Reshaping a minibinder against a GCN5-related N-acetyltransferase

The starting design is an 87-residue minibinder that lays its β-strands and adjoining loops across a loop-rich surface of its target, a GCN5-related N-acetyltransferase from Eubacteriales.

Target sequence: MEPVILRPFTVNDLPILKKWLYQDYILRWFEHPESWLGEAENKNGEFDFIHHFIVMDGGIPIGFCQYYDCYFAQEEWYEITSPGVTFSIDYLIGEPGCLRMGLGKAIIGELGRMVLEDAHGGEIIVQPDTKNKASCGVLEAAGYRFCEKQGYYYKELAAPSA

Starting design: RRILELSGEAATLEEAAAATIEELRREGYRVVSLRRLIAAQRRGREAHRSVAILEAPDGARAALFMSALRLEDGRWRYRSVVRELPP

The two are predicted to dock like this:
Amino acid sequence: MEPVILRPFTVNDLPILKKWLYQDYILRWFEHPESWLGEAENKNGEFDFIHHFIVMDGGIPIGFCQYYDCYFAQEEWYEITSPGVTFSIDYLIGEPGCLRMGLGKAIIGELGRMVLEDAHGGEIIVQPDTKNKASCGVLEAAGYRFCEKQGYYYKELAAPSA
Amino acid sequence: RRILELSGEAATLEEAAAATIEELRREGYRVVSLRRLIAAQRRGREAHRSVAILEAPDGARAALFMSALRLEDGRWRYRSVVRELPP
């Protein structure tokens, strides 16, 4: 099986992203699909701090994901005082036939590598809906820990030892 | 890249927005567009976010991202970050 590849999102991907966002199993957790589409459409304007990707499996587009600097997103802004340190991620698997164990973990792993190696981030925080047991389980399998005090999952990033 | 951070407290969201716009004007920015994002609950606290495209004093494009969190006494704590955009 070929590895998952994340290629940069372009505005030509908006139609397939719209298709995916309006599927019931995605719409349930990705509320307000036009907001998600607007963020992706404005990736060269007010949302240029968000790095969007199409998830490819065997050359076939199967999902969407992103990472972004939490400092610029103004999420949890009281606790994030410097750019370049704390990032967040989102992903969805848009093709129902691709809902398989391990795919979400692979996407999260590659996003983590990009945050560490490409963006030089120090940590990732994620706050899925607590009722979304699948998303929570994937984060736990990927080594994220739940912070009860803050109410989100987090993972510190570290470069491998030499 | 230049980053400008603005913050404060206000009695209402309208006052927070007005204070932010006034500070941007004093810094020489012009608001090109402004729109509100869908309101949210953040750990039981009401949160509002806005985004804007700005023109910097030197004519460069910039982006504003503003957030406001409702405090327990009903006032709003807001924070805005302005960053330059590529040409």
């Amino acid at each position: 099986m070929e590895p998952v590849i994340l290629r940069p999102f372009t505005v030509n991907d908006l139609p397939i992203l719209k298709k995916w966002l309006y599927q019931d199993y995605i719409l349930r957790w990705f509320e307000h699909p036009e907001s998600w589409l607007g963020e992706a459409e404005n990736k060269n304007g007010e949302f240029d701090f968000i790095h969007h990707f199409i998830v490819m499996d065997g050359g076939i587009p199967i999902g969407f994901c992103q990472y972004y600097d939490c400092y610029f997103a103004q999420e949890e802004w009281y606790e994030i005082t410097s750019p370049g340190v704390t990032f967040s991620i989102d992903y969805l698997i848009g093709e129902p036939g691709c809902l398989r164990m391990g795919l979400g973990k692979a996407i999260i792993g590659e996003l983590g590598r990009m945050v560490l190696e490409d963006a030089h981030g120090g940590e990732i925080i994620v706050q899925p809906d607590t009722k979304n047991k699948a998303s929570c389980g994937v984060l736990e399998a990927a080594g994220y820990r739940f912070c009860e005090k803050q109410g989100y999952y987090y993972k510190e990033l570290a470069a491998p030892s030499a | 890249r230049r980053i400008l951070e603005l913050s404060g407290e206000a009695a209402t969201l309208e006052e927070a927005a007005a204070a932010t716009i006034e500070e941007l004007r004093r810094e020489g920015y012009r608001v090109v567009s402004l729109r509100r994002l869908i309101a949210a609950q953040r750990r039981g606290r009401e949160a509002h976010r806005s985004v804007a495209i700005l023109e910097a004093p030197d004519g460069a494009r910039a982006a504003l991202f503003m957030s406001a969190l409702r405090l327990e006494d009903g006032r709003w704590r807001y924070r805005s970050v302005v960053r330059e955009l590529p040409p």

All structures and effects on binding described here are computed predictions, not laboratory measurements.

Binder residues Ile3, Phe65 and Val81 cover an aromatic patch formed by the target's Phe47, Phe49, Tyr71 and Phe72. Around it, binder arginines pair with target acids: Arg35 with Glu46, Arg83 with Asp48, and both Arg42 and Arg49 with Glu75. This design is the first running best, and each mutant is made from and compared with the running best of the moment.

1. What does Arg43Asp do in a binder loop? It brings a large predicted loss. Arg43 lies against target Gln150 and hydrogen-bonds to the backbone of Lys149 and Gln150. Aspartate is shorter and cannot donate such bonds, which may explain the result, although the mutant has no reliable pose to inspect. Arg43 stays.

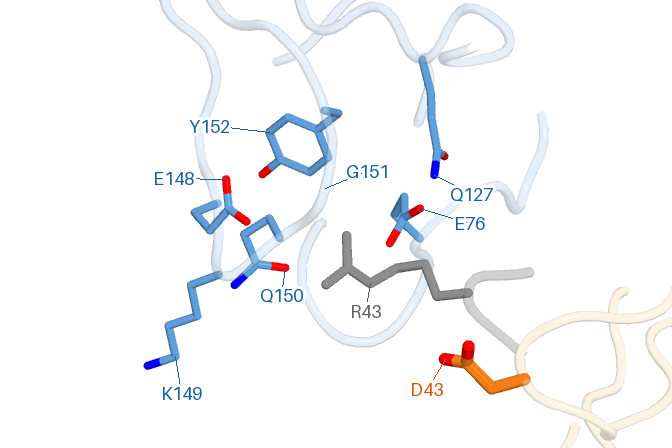
Arg43Asp is overlaid on the earlier pose near target Lys149 and Gln150, with the old side chain gray, the new one orange and target residues blue. These views use one predicted model apiece and draw its polar contacts as dashes; a bond that most other predictions lack is treated as absent in the text.

2. How does Arg83Val fare on the binder's fifth strand? It is expected to hurt badly. Besides its salt bridge to target Asp48, Arg83 bonds to the backbone of Glu46 and rests on Phe49 and Phe72. Valine has neither the charge nor the reach for that combination, a likely reason the mutant cannot be placed with confidence. The change is dropped.

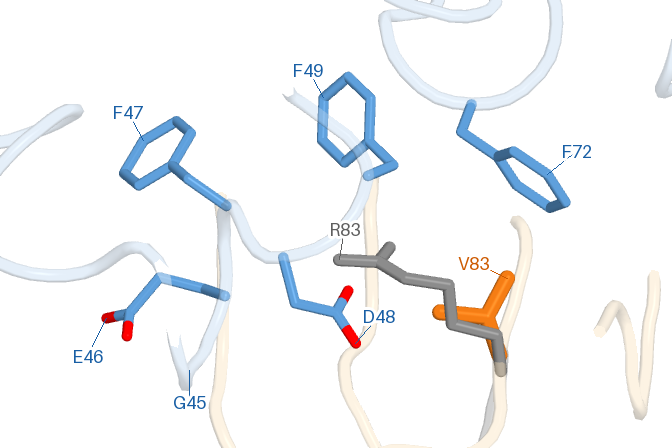
Arg83Val is overlaid on the earlier pose among target Glu46, Asp48, Phe49 and Phe72.

3. What follows from Leu69Tyr on the fourth strand? The predicted loss is large. Leu69 sits against target Tyr78, whereas the mutant finds no dependable position. A bulkier, more rigid ring may not fit there, though the contacts do not establish this. Leucine is retained.

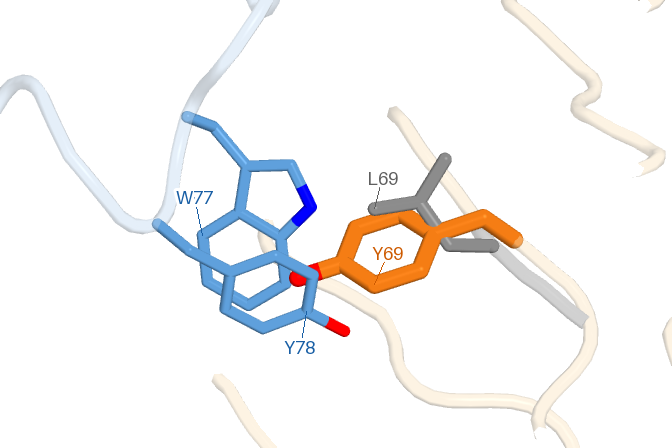
Leu69Tyr is overlaid on the earlier pose beside target Trp77 and Tyr78.

4. What is the effect of Leu85Val, in the loop at the binder's tail? This is expected to hurt greatly. Leu85 touches target Gly45 and Asp48, and with valine the whole pose becomes uncertain. The shorter side chain might fall short of those residues, but that hardly accounts for so large an effect. The starting design remains the running best.

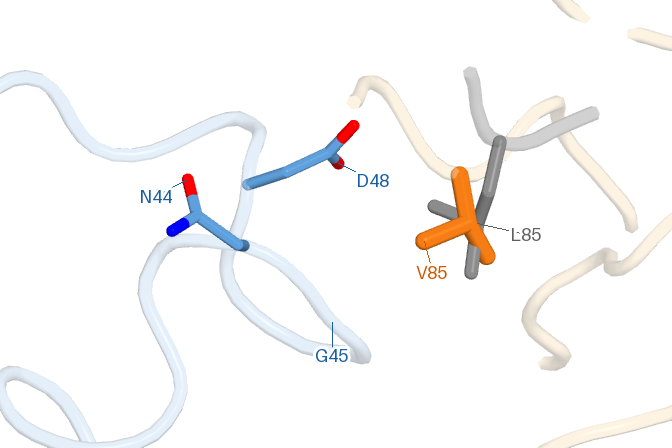
Leu85Val is overlaid on the earlier pose near target Asn44, Gly45 and Asp48.

5. What happens with Ala47Gly on the third strand? It gives a predicted gain. Ala47 has no lasting contact with the target, and glycine only grazes target Glu76. The binder shifts, however: its Glu5 now leans on target Tyr71, and its Ala40 meets target Trp36 through packing and a backbone hydrogen bond. Removing the methyl group may free the backbone to settle differently. This mutant becomes the running best.

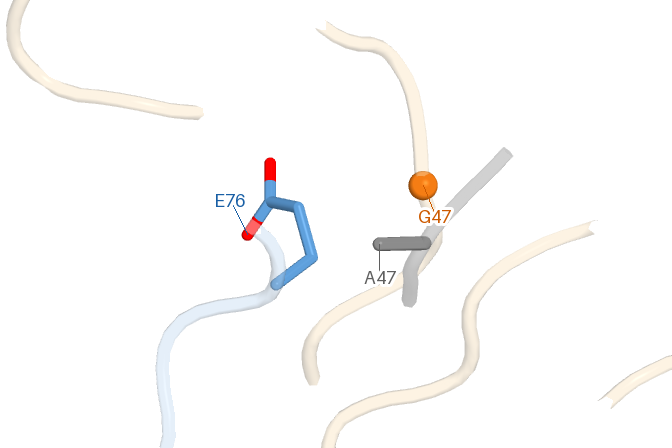
Ala47Gly is shown with target Glu76.

6. How does the fifth strand take Val81Arg? A large predicted loss results. Val81 nestles against target Tyr71, Phe72 and Gln74, while the arginine mutant yields no trustworthy pose. A long, charged side chain probably suits this mostly aromatic site less well than a compact, nonpolar one. Valine stays.

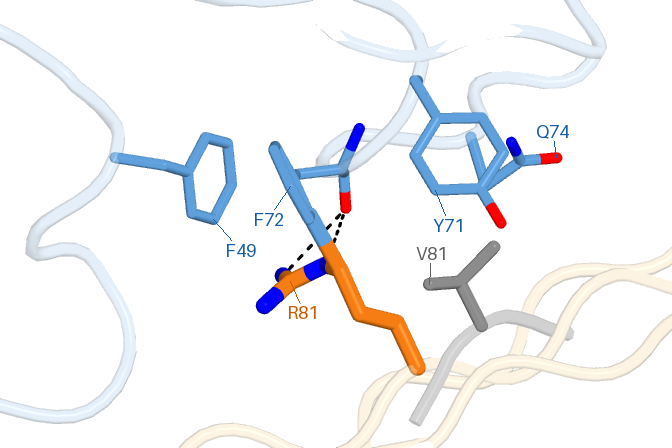
Val81Arg is shown among target Phe49, Tyr71, Phe72 and Gln74.

7. What does Arg49Lys do on the third strand? It is expected to hurt severely. Arg49 bonds to the backbone of target Ala73 and lies along Glu75. Lysine keeps that bond and forms a salt bridge with Glu75, so the local contacts do not explain the loss. The cost may lie farther away, where binder Ala40 parts from target Trp36 and binder Gln41 from target Phe30. Arginine is kept.

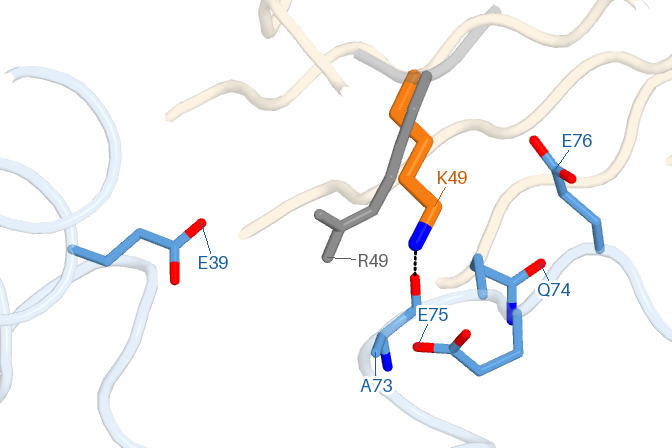
Arg49Lys is shown beside target Ala73, Gln74 and Glu75.

8. What comes of Glu46Lys, a charge reversal in a binder loop? The outcome is a large predicted loss. The binder's Glu46 just brushes target Glu76, and lysine makes no persistent contact despite that nearby acid. Meanwhile, binder Gln41 loses its hold on target Phe30 and Asp90, and binder Arg42 loses a backbone bond to target Trp29. This suggests an indirect effect on how the loop sits. The running best is unchanged.

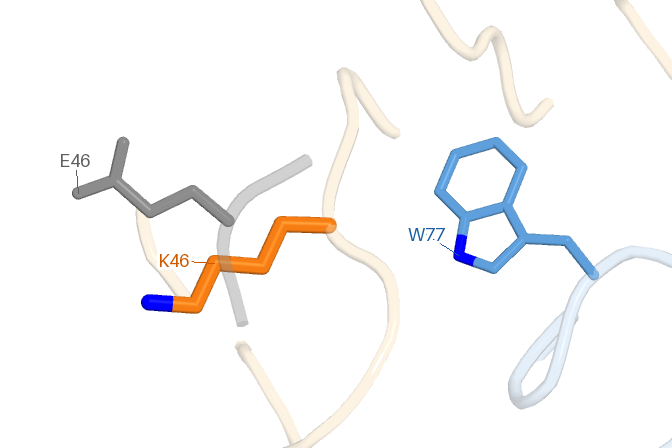
The binder's Glu46Lys is shown with target Trp77.

9. How does Ile38Pro fare in the loop after the second strand? It is expected to help. Ile38 rests on target His32 and makes a backbone hydrogen bond to Ser35, whereas proline packs against both. Binder Arg43 gains contact with target Gly151, although the contacts of binder Ala40 and Gln41 with target Trp36 and Phe30 disappear. Proline restricts the backbone and may hold the loop in a useful shape. Arg49Lys sheds those same contacts, so their loss alone is unlikely to explain that mutant. Ile38Pro joins Ala47Gly in the running best.

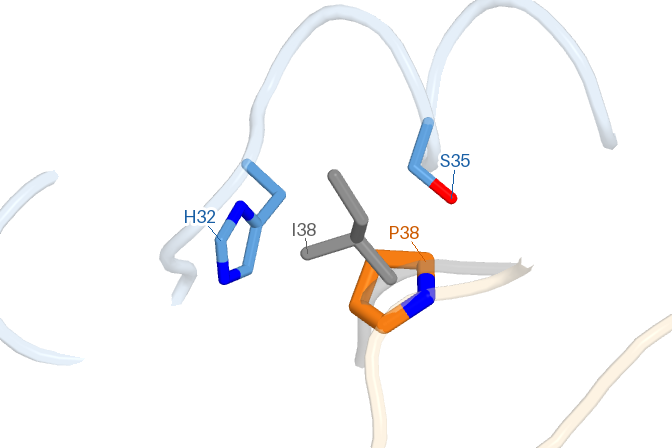
Ile38Pro is shown next to target His32 and Ser35.

10. What does Ala40Ser do in the same loop? Predicted binding is about the same. Serine keeps alanine's backbone bond to target Glu76 and adds a hydrogen bond to Gln127, while binder Arg43 leaves target Gly151. The new bond may merely repay the cost of taking a hydroxyl out of water. The change is not carried forward.

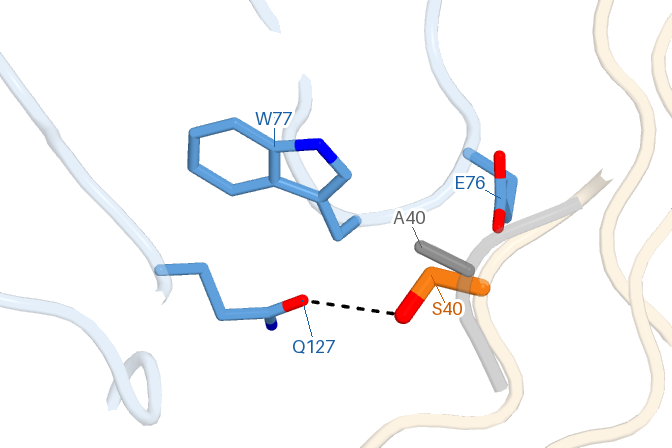
Ala40Ser is shown with target Glu76, Trp77 and Gln127.

11. What is the result of Phe65Ile on the fourth strand? It is expected to make little difference. Phe65 spans target Glu46, Phe47, Phe49, Ala73 and Gln74, while isoleucine touches Phe49 and makes a backbone bond to Gln74. Binder Arg49 and Arg83 gain contacts with target Glu76 and Phe49, respectively, as binder Ser67 and Arg79 lose some of theirs. The rearrangement may offset the missing ring. The running best keeps phenylalanine.

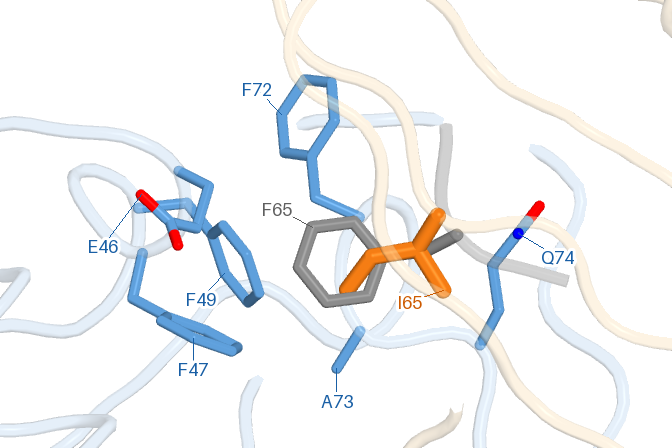
Phe65Ile is shown among target Glu46, Phe47, Phe49, Ala73 and Gln74.

12. What happens with Arg79Leu on the fifth strand? It produces a large predicted loss. Either side chain lies against target Gln74. Binder Ser67 gains a bond to Gln74 but slips off target Glu75, and binder Glu5 and Arg43 lose their packing with target Tyr71 and Gly151. Positive charge may matter near this acidic stretch of the target, but the direct contacts leave the cause open. Arg79 stays.

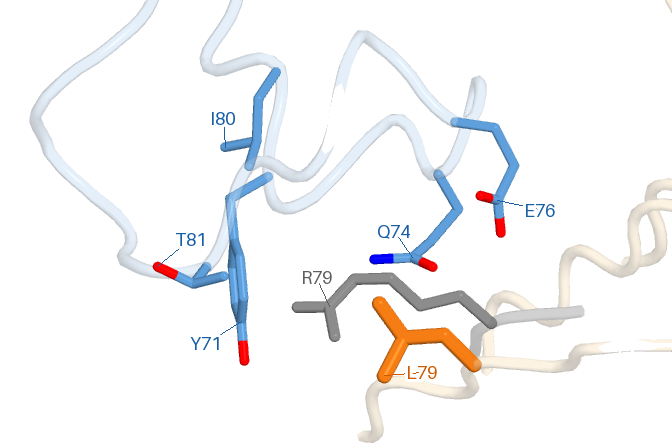
Arg79Leu is shown near target Tyr71, Gln74 and Glu76.

13. How does Val81Met fare on the same strand? It is expected to hurt. Methionine meets the same target residues as valine: Tyr71, Phe72 and Gln74. Binder Arg42 and Ser67 gain contacts, but binder Arg49 loses its bond to the backbone of target Gln74, and binder Leu85 leaves target Gly45. Taken with Val81Arg, this suggests that a long side chain fits poorly here even when uncharged. Valine is retained.

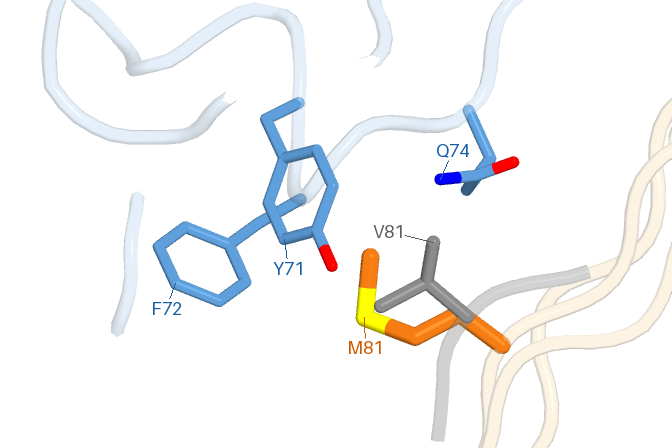
Val81Met is shown against target Tyr71, Phe72 and Gln74.

14. What does Pro86Ala do in the binder's tail? The prediction is essentially unchanged. Pro86 only skims target Asp48, and alanine has no stable contact, so there seems little to lose. Elsewhere, binder Arg42 reaches target Trp77 and Gln150, while binder Arg43 trades target Gly151 for a bond to the Lys149 backbone. The running best keeps proline.

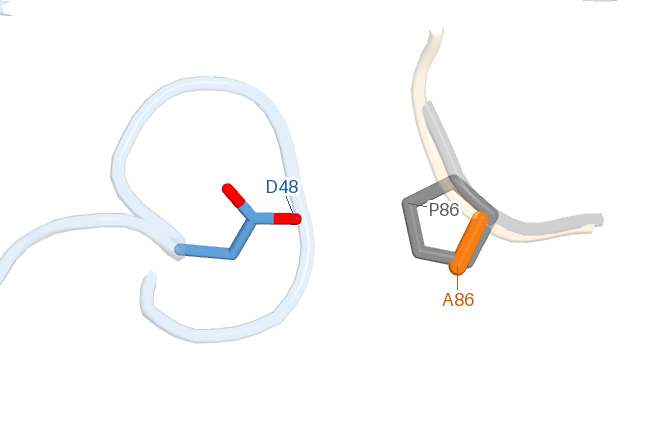
Pro86Ala is shown with target Asp48.

15. What follows from Arg49Glu on the third strand? It is expected to hurt badly. In the running best, Arg49 bonds to the backbone of target Ala73 and Gln74 and rests on Glu75. Glutamate cannot donate those bonds and is probably repelled by the nearby acids, and no convincing pose emerges. Since lysine also brings a large predicted loss, arginine's shape and bonding pattern may matter beyond its charge. The change is discarded.

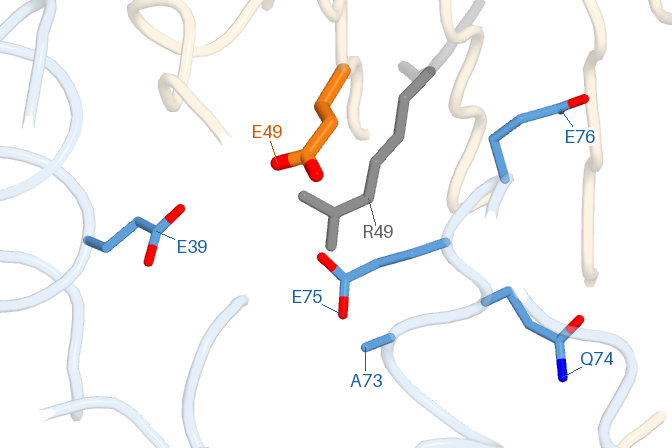
Arg49Glu is shown among target Glu39, Ala73, Gln74, Glu75 and Glu76.

The best design overall is Ala47Gly/Ile38Pro, a large predicted gain over the start, with a confidently modelled interface.

Final design: RRILELSGEAATLEEAAAATIEELRREGYRVVSLRRLPAAQRRGREGHRSVAILEAPDGARAALFMSALRLEDGRWRYRSVVRELPP

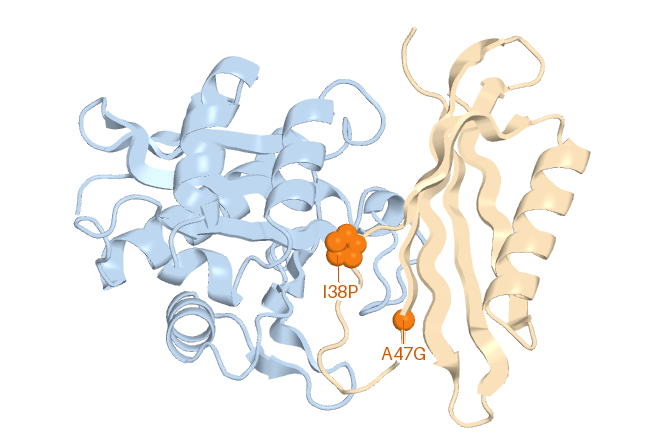
The final complex shows the target in pale blue and the binder in pale orange, with orange spheres marking Ala47Gly/Ile38Pro.

Against this target, the predictions favor a binder with a nonpolar strand face over the aromatic patch and arginines along the acidic loops. Binder Ile3, Phe65 and Val81 supply that face. Position 81 does best with compact valine, while position 65 accepts isoleucine as well as phenylalanine. Binder Arg49 and Arg83 bond to the target's backbone beside acidic residues, and arginine is also preferred over aspartate at 43 and over leucine at 79. Leucine is favored over tyrosine at 69 and over valine at 85.

The predicted gains come from proline at binder position 38 and glycine at 47, which probably adjust how the intervening loop sits. The predictions argue against replacing the tested arginines, even with lysine at 49, against lengthening the side chain at 81, and against turning the binder's Glu46 into lysine. An extra hydrogen bond or a seemingly complementary charge does not by itself ensure better predicted binding.